# Swap by swap: a nanobody against a TubC docking domain protein

The target was a TubC N-terminal docking domain-containing protein from Bacillaceae.

Target sequence: MISQLLNEMYHLNIQLNIKDEKISLIYEDGVLTNDLKQKIKFNKKYLMKRLVENEIAIKKGFQIYNHGDLYEYRYGLGAFIYIERDLEGKSSAWIANYAKNENKPYKVTMISSNTTFDAAFNKAAGFIDWLNKKNGRRVG

Starting nanobody, numbered sequentially rather than by an antibody scheme: QVQLVESGGGLVQAGGSLRLSCAASGFTFDIFLMAWYRQAPGKEREWVAAINLPGLITKYADSVKGRFTISRDNAKNTVYLQMNSLKPEDTAVYYCYVRGKHAYWGQGTQVTVSA

Backbone model:
Amino acid sequence: MISQLLNEMYHLNIQLNIKDEKISLIYEDGVLTNDLKQKIKFNKKYLMKRLVENEIAIKKGFQIYNHGDLYEYRYGLGAFIYIERDLEGKSSAWIANYAKNENKPYKVTMISSNTTFDAAFNKAAGFIDWLNKKNGRRVG
Amino acid sequence: QVQLVESGGGLVQAGGSLRLSCAASGFTFDIFLMAWYRQAPGKEREWVAAINLPGLITKYADSVKGRFTISRDNAKNTVYLQMNSLKPEDTAVYYCYVRGKHAYWGQGTQVTVSA
């Protein structure tokens, strides 16, 4: 729902800004229907939370797809960490390893299942921190 | 070219069973979430069941828990929905939904459950 709402706003060129824990909208006349206004107002808290979560993930080095449905961090050749939201809004995180030119992983390792985003993100970030310590690389 | 091919819909009497299939092809990236949605006449489309890439997490809408089972064959990029103990309220167009870096919808297959 939140990703779909953000996607609808994106395609209508409705810009969302957070300032002082408030949402402000920038849009062209006639774009913001009453139905869309009600959706945004009803979901204000969740929209703000999603935007903050996405900003934190970007600063950690994740790429984000579908407005926070999927988060991707590449730590090596064919080596990725994913965080995904399900259709009920729960999150899971896993490591996927791919052979060259394959789009199906040869190995999947779960690191968090069916949790809040914060819990899944903290586990994924912890793995990244561990990798950077082991390899002498700083993330962030 | 990305394609989703749904099959297995039809007419069945209450208490009966159907098995839906959706074969996904033409993807150059991994398919992370596979799901079934449904839309009854005059109602909004709702999710029914979902399964993640590892295949270890399945989720169901409350209205179908215990009656429907989702599964996937990652080698074939195919998702299945086994529908048992069907009720007239399960009548809807059922849509395959797949999501990776992008999301795609199937064309829908009609399921009709007669009393």
């Amino acid at each position: 729902m939140i990703s779909q709402l953000l996607n609808e706003m994106y395609h209508l060129n409705i810009q969302l800004n957070i300032k002082d824990e408030k949402i402000s909208l920038i849009y062209e006349d006639g774009v913001l229907t009453n139905d869309l206004k009600q959706k945004i107002k009803f979901n204000k808290k969740y929209l703000m939370k999603r935007l903050v979560e996405n900003e934190i993930a970007i600063k950690k080095g994740f790429q984000i797809y579908n407005h926070g449905d999927l988060y991707e961090y590449r730590y090596g050749l064919g080596a990725f960490i994913y965080i995904e939201r399900d259709l009920e809004g729960k999150s899971s995180a896993w490591i996927a390893n791919y052979a060259k030119n394959e789009n199906k992983p040869y190995k999947v390792t779960m690191i968090s299942s069916n949790t809040t985003f914060d819990a899944a993100f903290n586990k994924a970030a912890g793995f990244i921190d561990w990798l950077n310590k082991k390899n002498g690389r700083r993330v962030g | 070219q990305v394609q989703l091919v749904e099959s297995g819909g039809g007419l069945v009497q209450a208490g009966g069973s159907l098995r839906l299939s959706c074969a996904a092809s033409g993807f150059t990236f991994d398919i992370f979430l596979m799901a079934w949605y449904r839309q009854a006449p005059g109602k909004e489309r709702e999710w029914v069941a979902a399964i993640n890439l590892p295949g270890l997490i399945t989720k169901y809408a409350d209205s179908v828990k215990g009656r429907f089972t989702i599964s996937r064959d990652n080698a074939k990029n195919t998702v299945y929905l086994q529908m048992n103990s069907l009720k007239p309220e399960d009548t809807a167009v059922y849509y395959c939904y797949v999501r990776g870096k992008h999301a795609y919808w199937g064309q829908g297959t009609q399921v009709t459950v007669s009393a």

All structures and outcomes here were computed predictions, untested by experiment.

## Design 1

The binder received Phe27Tyr and Phe32His in CDR1, and Asn52Leu and Leu53Ala in CDR2. Phe32 had rested against the target's Leu70, Tyr82 and Trp94; the others made only light contacts.

This variant seemed, by prediction, to bind far less strongly than the starting design. No reliable binding arrangement emerged. Polar histidine may have suited that hydrophobic patch poorly, though no swap was isolated.

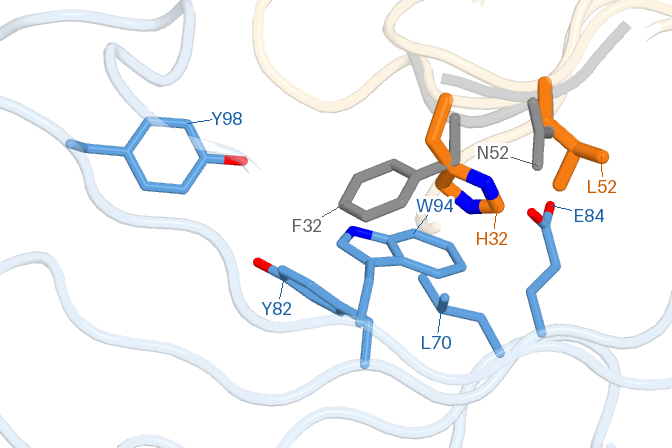
Phe32His and Asn52Leu (old side chains gray, new orange) beside target Leu70, Tyr82, Glu84 and Trp94 (blue). Each close-up shows one of several predicted models, with close polar atoms joined by dashes; the text counts only contacts that most of the models share.

## Design 2

Phe27Pro, Phe29Ile and Asp30Asn in CDR1 accompanied Tyr97Leu in CDR3. Asp30 had hydrogen-bonded to target Tyr98, both phenylalanines had brushed target Asn103, and Tyr97 had grazed target Leu87.

Compared with the starting design, these swaps produced much looser predicted binding. Asn30 only brushed Asn103, and Pro27 made no lasting contact. Losing the hydrogen bond, or constraining the loop with proline, may have contributed.

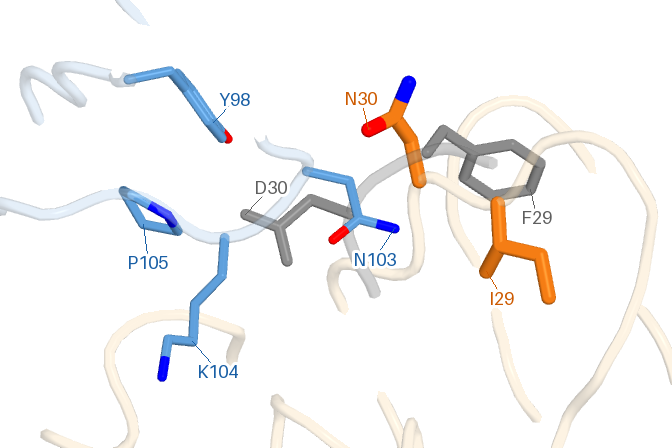
Asp30Asn and Phe29Ile near target Tyr98 and Asn103.

## Design 3

Leu53Val and Ile57Asn in CDR2 joined Arg99Lys and Lys101Arg in CDR3. Arg99 had formed salt bridges with target Asp69 and Glu84, and Lys101 with target Glu72. Ile57 had leaned on target Ser113, while Leu53 made little contact.

The binder was expected to bind far less tightly, and could not be placed with confidence. Both positive charges survived, suggesting that charge alone was insufficient and side-chain shape also mattered.

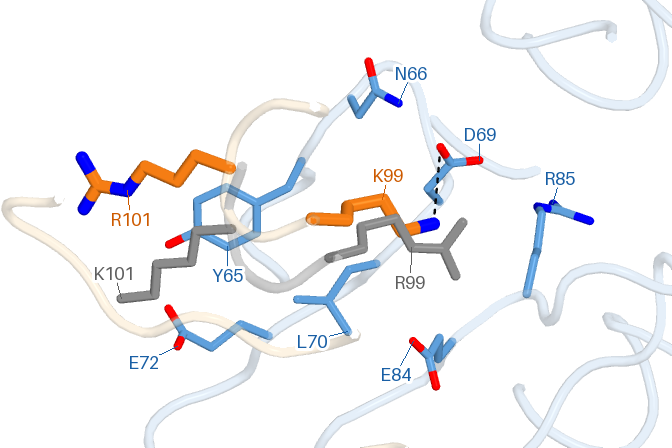
Arg99Lys and Lys101Arg beside target Tyr65, Asp69, Glu72 and Glu84.

## Design 4

Asp30Glu lengthened the CDR1 side chain bonded to target Tyr98. Pro54Val replaced the CDR2 residue lying against target Trp94, Val108 and Met110.

Predicted binding improved, and both swaps were carried forward. Glu30 kept the hydrogen bond and added packing against target Tyr98 and Pro105, while Val54 retained proline's partners. Glutamate's extra methylene plausibly gave better reach, although valine's fit on the hydrophobic strand surface could also have helped.

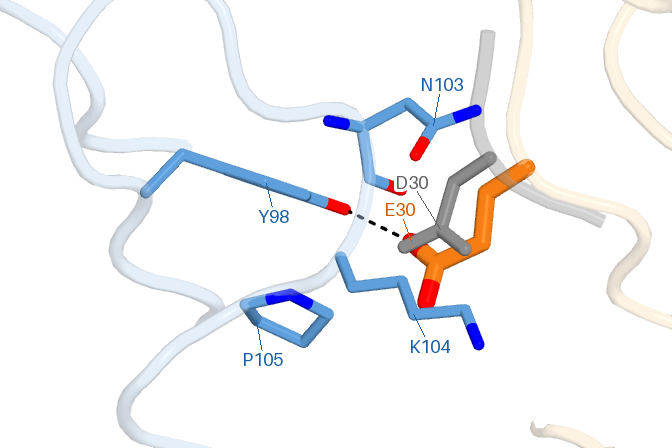
Asp30Glu beside target Tyr98 and Pro105.

## Design 5

Asn52Arg replaced a CDR2 residue that grazed target Glu84. Lys101Arg replaced the CDR3 lysine that lay against target Tyr65, paired with Glu72 and bonded through its backbone to Asn66.

The computed consequence was greatly weakened binding relative to design 4. Arg52 hydrogen-bonded to target Ser92, and Arg101 kept Tyr65 and Glu72 but lost Asn66. Elsewhere, binder Glu30 lost its bond to target Tyr98, and binder Trp47 its packing against target Leu87. This particular combination may have shifted the whole binder.

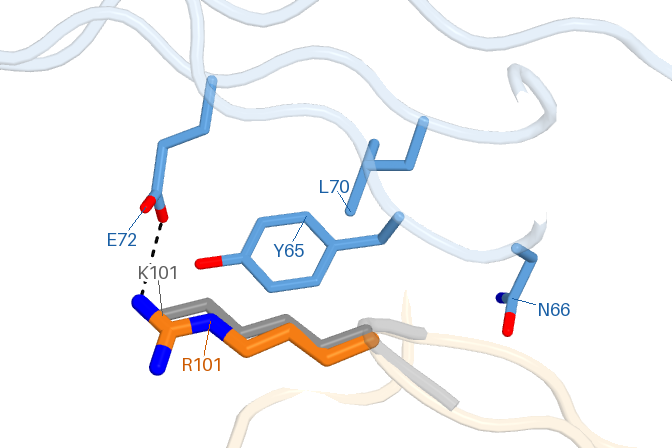
Lys101Arg beside target Tyr65, Asn66 and Glu72.

## Design 6

Phe29Leu, Glu30Pro, Gly55Asp and Lys101Arg spanned all three binding loops. Phe29 and Gly55 had lacked steady partners; Glu30 had engaged target Tyr98 and Pro105, and Lys101 target Tyr65, Asn66 and Glu72.

In the model, this sequence bound more tightly, and it became the best design so far. Pro30 sat against target Tyr98 and Asn103, and binder Phe27 gained a backbone hydrogen bond to Asn103, which Leu29 brushed. Asp55 met target Met110 and hydrogen-bonded to Ser113. Arg101 kept the salt bridge and added a hydrogen bond to Tyr65. Together, these gains apparently outweighed the lost bonds to Tyr98 and Asn66, and binder Val54's lost packing against target Val108. Proline may also have steadied CDR1.

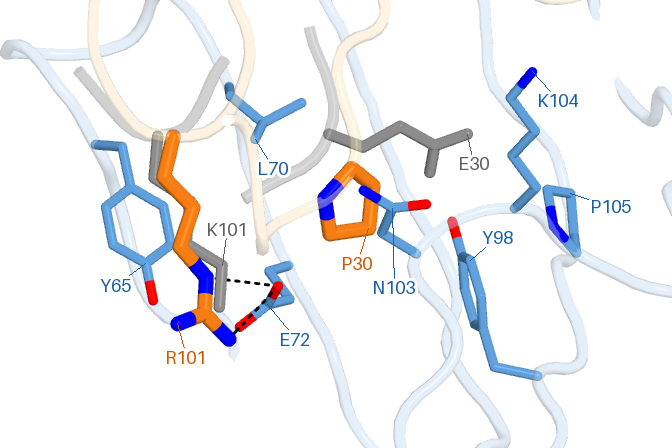
Lys101Arg and Glu30Pro with target Tyr65, Glu72, Tyr98 and Asn103.

## Design 7

Phe32Ala removed the ring facing target Leu70, Tyr82 and Trp94, while Val54Ile enlarged the residue against target Trp94 and Met110.

The modelled variant appeared to bind far less strongly than the best design so far, with no dependable placement. Alanine probably left the aromatic patch uncovered, though crowding by isoleucine remained possible.

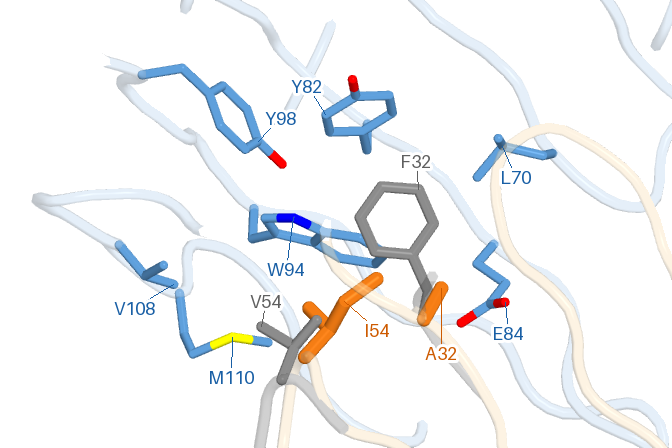
Val54Ile and Phe32Ala, overlaid on the earlier pose, near target Leu70, Tyr82, Trp94 and Met110.

## Design 8

Leu29Phe and Phe32Asn in CDR1 came with Tyr97His and Gly100Leu in CDR3. Phe32 had covered the aromatic patch; Leu29, Tyr97 and Gly100 had skimmed target Asn103, Leu87 and Leu70, respectively.

Together they produced much looser predicted binding, and the new contacts were uncertain. Small, polar asparagine was probably a poor substitute for the ring, and leucine may have overfilled glycine's space.

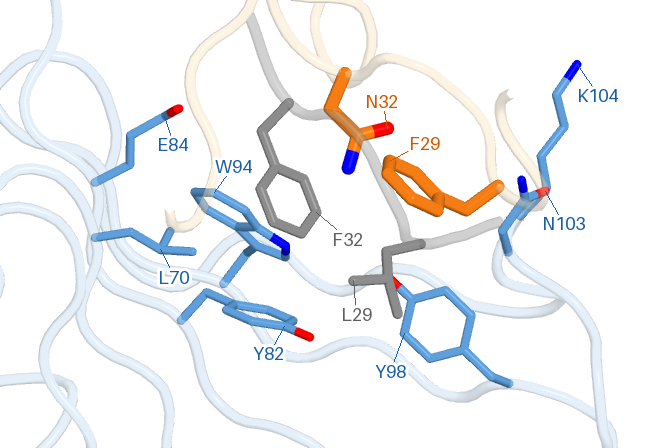
Phe32Asn and Leu29Phe, overlaid on the earlier pose, near target Tyr82, Trp94 and Asn103.

## Design 9

Leu29Glu accompanied three CDR2 swaps: Asn52Arg, Leu56Gly and Ile57Tyr. Leu56 had no steady partner, and the others had lightly touched target Asn103, Glu84, Ser113 or Asn114.

The binder was expected to bind about as tightly, so design 6 was retained. Arg52 hydrogen-bonded to target Ser92 and Asn114, and Tyr57 rested against Asn114. However, binder Asp55 and Lys59 lost their bonds to Ser113 and Asn114, so gains and losses may have cancelled. Arg52, also present in design 5, was evidently tolerable in this setting.

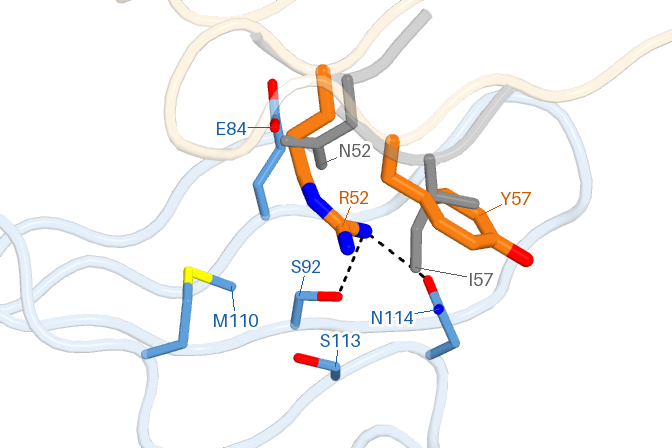
Asn52Arg and Ile57Tyr near target Ser92, Ser113 and Asn114.

## Design 10

Leu33Asp changed the CDR1 residue against target Leu87. Arg99Glu reversed the CDR3 charge paired with target Asp69 and Glu84.

Predicted binding deteriorated sharply, leaving no convincing complex. Glutamate would probably repel those acids, while aspartate would be costly to bury against leucine; either could have explained the result.

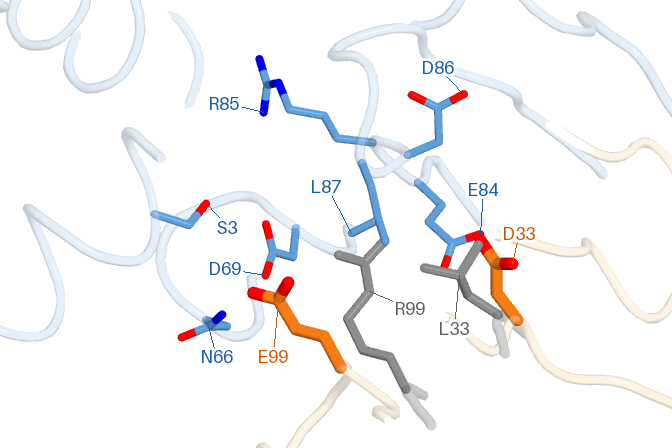
Arg99Glu and Leu33Asp, overlaid on the earlier pose, near target Asp69, Glu84 and Leu87.

## Design 11

Asp55Pro replaced the CDR2 contact with target Met110 and Ser113, and Gly100Lys added a long side chain where CDR3 grazed target Leu70.

The predicted consequence was greatly weakened binding, without a trustworthy structure. Proline could not supply aspartate's side-chain hydrogen bond, and either swap may have distorted its loop.

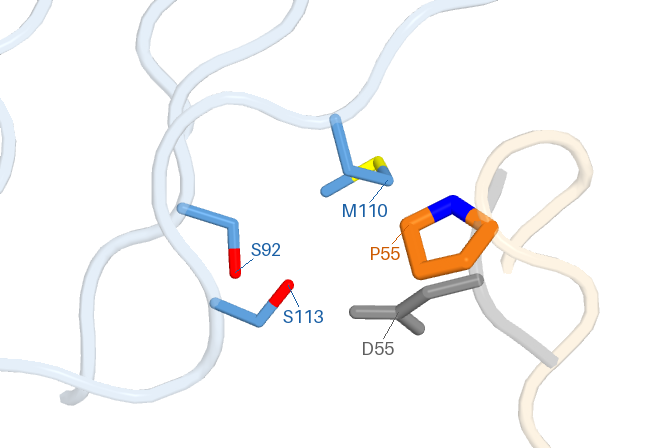
Asp55Pro beside target Ser92, Met110 and Ser113.

## Design 12

Pro30Val altered the CDR1 residue against target Tyr98 and Asn103. Ile57Val shortened a CDR2 residue skimming target Ser113 and Asn114.

This sequence bound more loosely in the model. Val30 kept proline's partners, but Val57 lost steady contact. Binder Asp55 also lost its Ser113 bond, and binder Lys59 its packing against target Asp86. That suggested a loosened CDR2, though proline's rigidity may also have been missed.

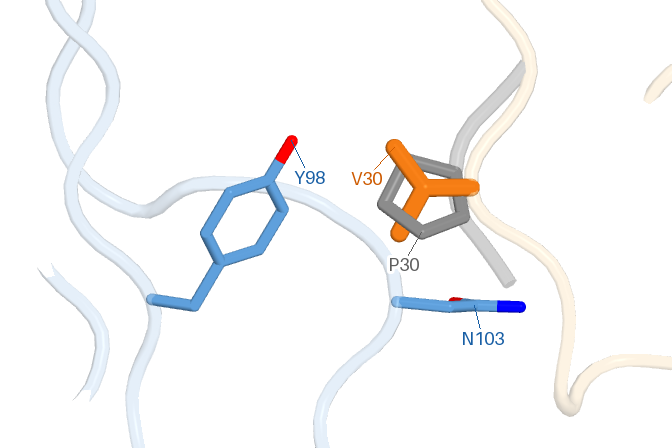
Pro30Val beside target Tyr98 and Asn103.

## Design 13

The swaps were Pro30Ser, Phe32Leu, Lys59Asn and Arg101Tyr. Pro30 and Phe32 had supplied CDR1 packing; Lys59 had formed salt bridges with target Asp86 and Glu88, and Arg101 with target Glu72.

By prediction, the variant seemed to bind far less strongly, and its position was unresolved. Removing two positive charges opposite acids probably compounded the loss of packing.

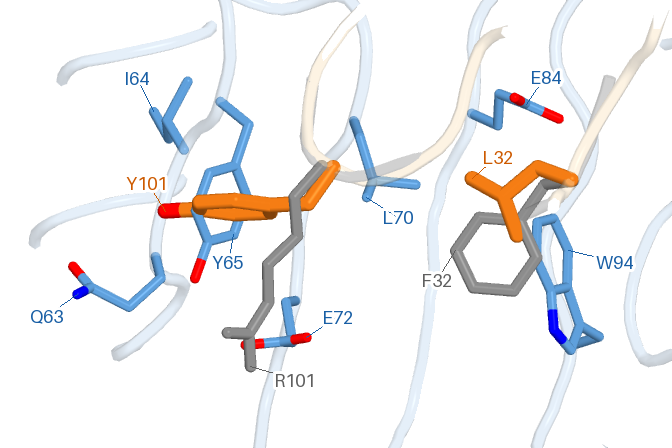
Arg101Tyr and Phe32Leu, overlaid on the earlier pose, near target Tyr65, Leu70, Glu72 and Trp94.

## Design 14

Thr28Gly and Phe32Gln both lay in CDR1. Thr28 had brushed target Asn103, while Phe32 had covered target Leu70, Tyr82 and Trp94.

Compared with the best design so far, the pair produced much looser computed binding. Gln32 reached Leu70 and Trp94 but not Tyr82. Binder Pro30 and Val54 lost packing against target Asn103 and Met110, respectively. The ring may have helped seat both loops, though glycine's flexibility could also have contributed.

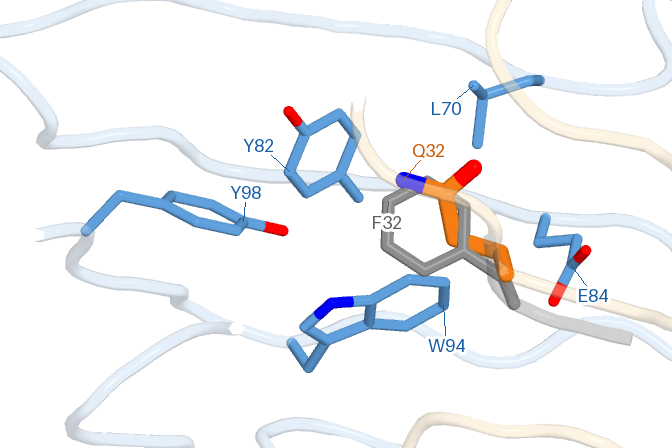
Phe32Gln beside target Leu70, Tyr82 and Trp94.

## Design 15

Phe32Thr put a small polar residue at the aromatic patch. Arg101Glu replaced the CDR3 partner of target Tyr65 and Glu72.

The binder was expected to bind far less tightly, and no clear docking emerged. Reduced hydrophobic contact and repulsion from Glu72 were both plausible causes.

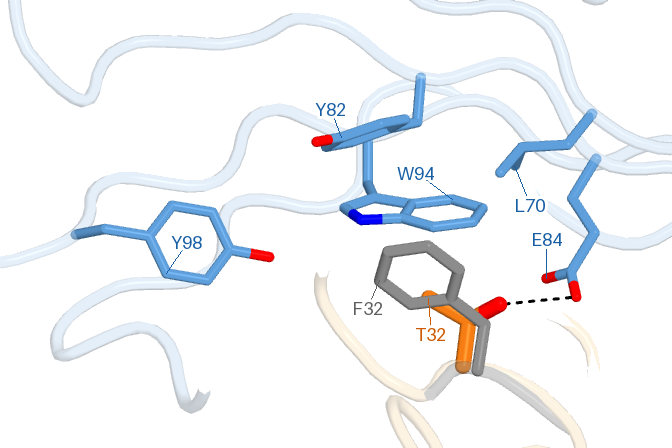
Phe32Thr beside target Leu70, Tyr82 and Trp94.

## Design 16

Leu29Lys, Pro30Lys and Phe32Leu changed the CDR1 stretch contacting target Asn103, Tyr98 and the aromatic patch. Gly100Ile added bulk near target Leu70.

Modelled binding deteriorated greatly, and contacts could not be reliably assigned. Leucine, although hydrophobic, may not have matched phenylalanine's broad, flat face, but the accompanying swaps obscured its role.

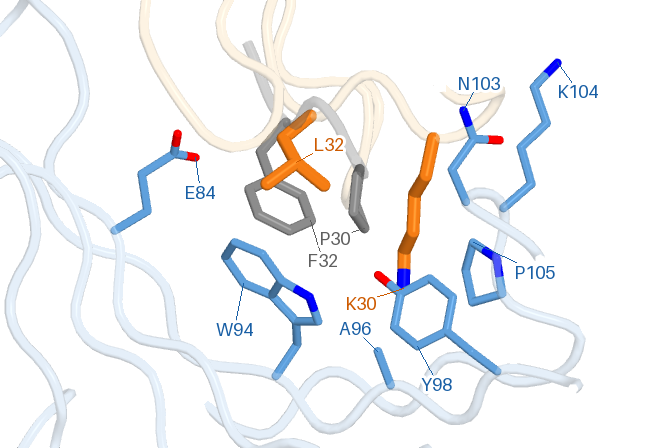
Phe32Leu and Pro30Lys, overlaid on the earlier pose, near target Trp94, Tyr98 and Asn103.

## Design 17

Lys59Asn neutralized the CDR2 residue that paired with target Asp86 and Glu88 and hydrogen-bonded to Asn114. Arg101Lys kept the charge facing target Tyr65 and Glu72.

The computed consequence was much weaker binding. Asn59 merely grazed the two acids. Lys101 kept its salt bridge and packing, trading the Tyr65 hydrogen bond for a backbone bond to target Asn66. Since lysine had served at 101 before, the lost salt bridges at 59 were the likelier cause.

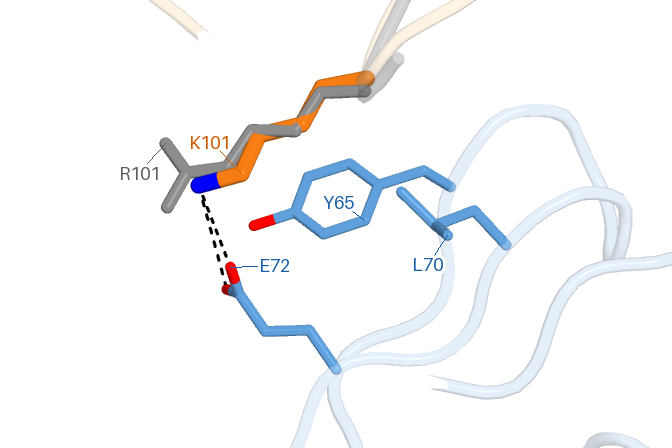
Arg101Lys beside target Tyr65, Leu70 and Glu72.

## Design 18

Phe32Ser accompanied Asn52His, Ile57Asn and Lys59Ser in CDR2. Phe32 had covered the aromatic patch and Lys59 had paired with target Asp86 and Glu88; the other two made glancing contacts.

This sequence bound more loosely in the prediction. Ser59 formed no salt bridges, binder Pro30 lost packing against target Asn103, and binder Asp55 lost its bond to target Ser113. However, Ser32 and His52 each hydrogen-bonded to target Glu84 and rested against Trp94, perhaps explaining why the decline was smaller than in other designs lacking Phe32.

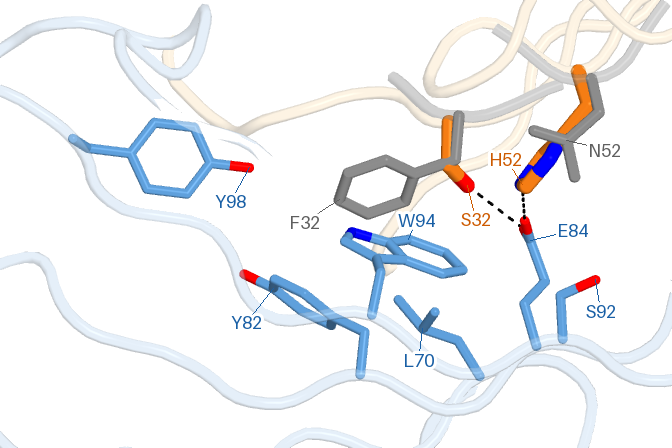
Phe32Ser and Asn52His near target Glu84, Ser92 and Trp94.

## What this target wants from a binder

Design 6 was the best overall, with tighter predicted binding than the start and a confidently modelled interface. It carried Phe29Leu, Asp30Pro, Pro54Val, Gly55Asp and Lys101Arg.

Final sequence: QVQLVESGGGLVQAGGSLRLSCAASGFTLPIFLMAWYRQAPGKEREWVAAINLVDLITKYADSVKGRFTISRDNAKNTVYLQMNSLKPEDTAVYYCYVRGRHAYWGQGTQVTVSA

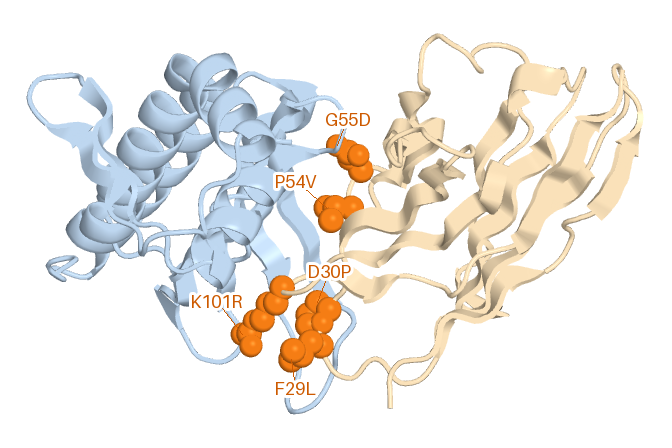
The final complex, with the target pale blue, the binder pale orange and side chains differing from the start as orange spheres.

The predictions favored hydrophobic packing supported by positive charges. Binder Phe32 covered target Leu70, Tyr82 and Trp94, and every design replacing it fared worse, although always alongside other swaps. Binder Val54 lay against target Trp94 and Met110, while binder Leu33, Tyr37, Trp47 and Ala50 surrounded target Leu87. Three basic binder residues met the target's acids: Lys59 paired with Asp86 and Glu88, Arg99 with Asp69 and Glu84, and Arg101 with Glu72.

Around these, the favored combination had proline at binder position 30 against target Tyr98 and Asn103, and aspartate at 55 bonding to target Ser113. Binder positions 29, 52, 56 and 57 tolerated one joint change. The predictions disfavored designs that removed the ring at 32, neutralized 59, put acids at 33, 99 or 101, or replaced Gly100 with a bulky residue.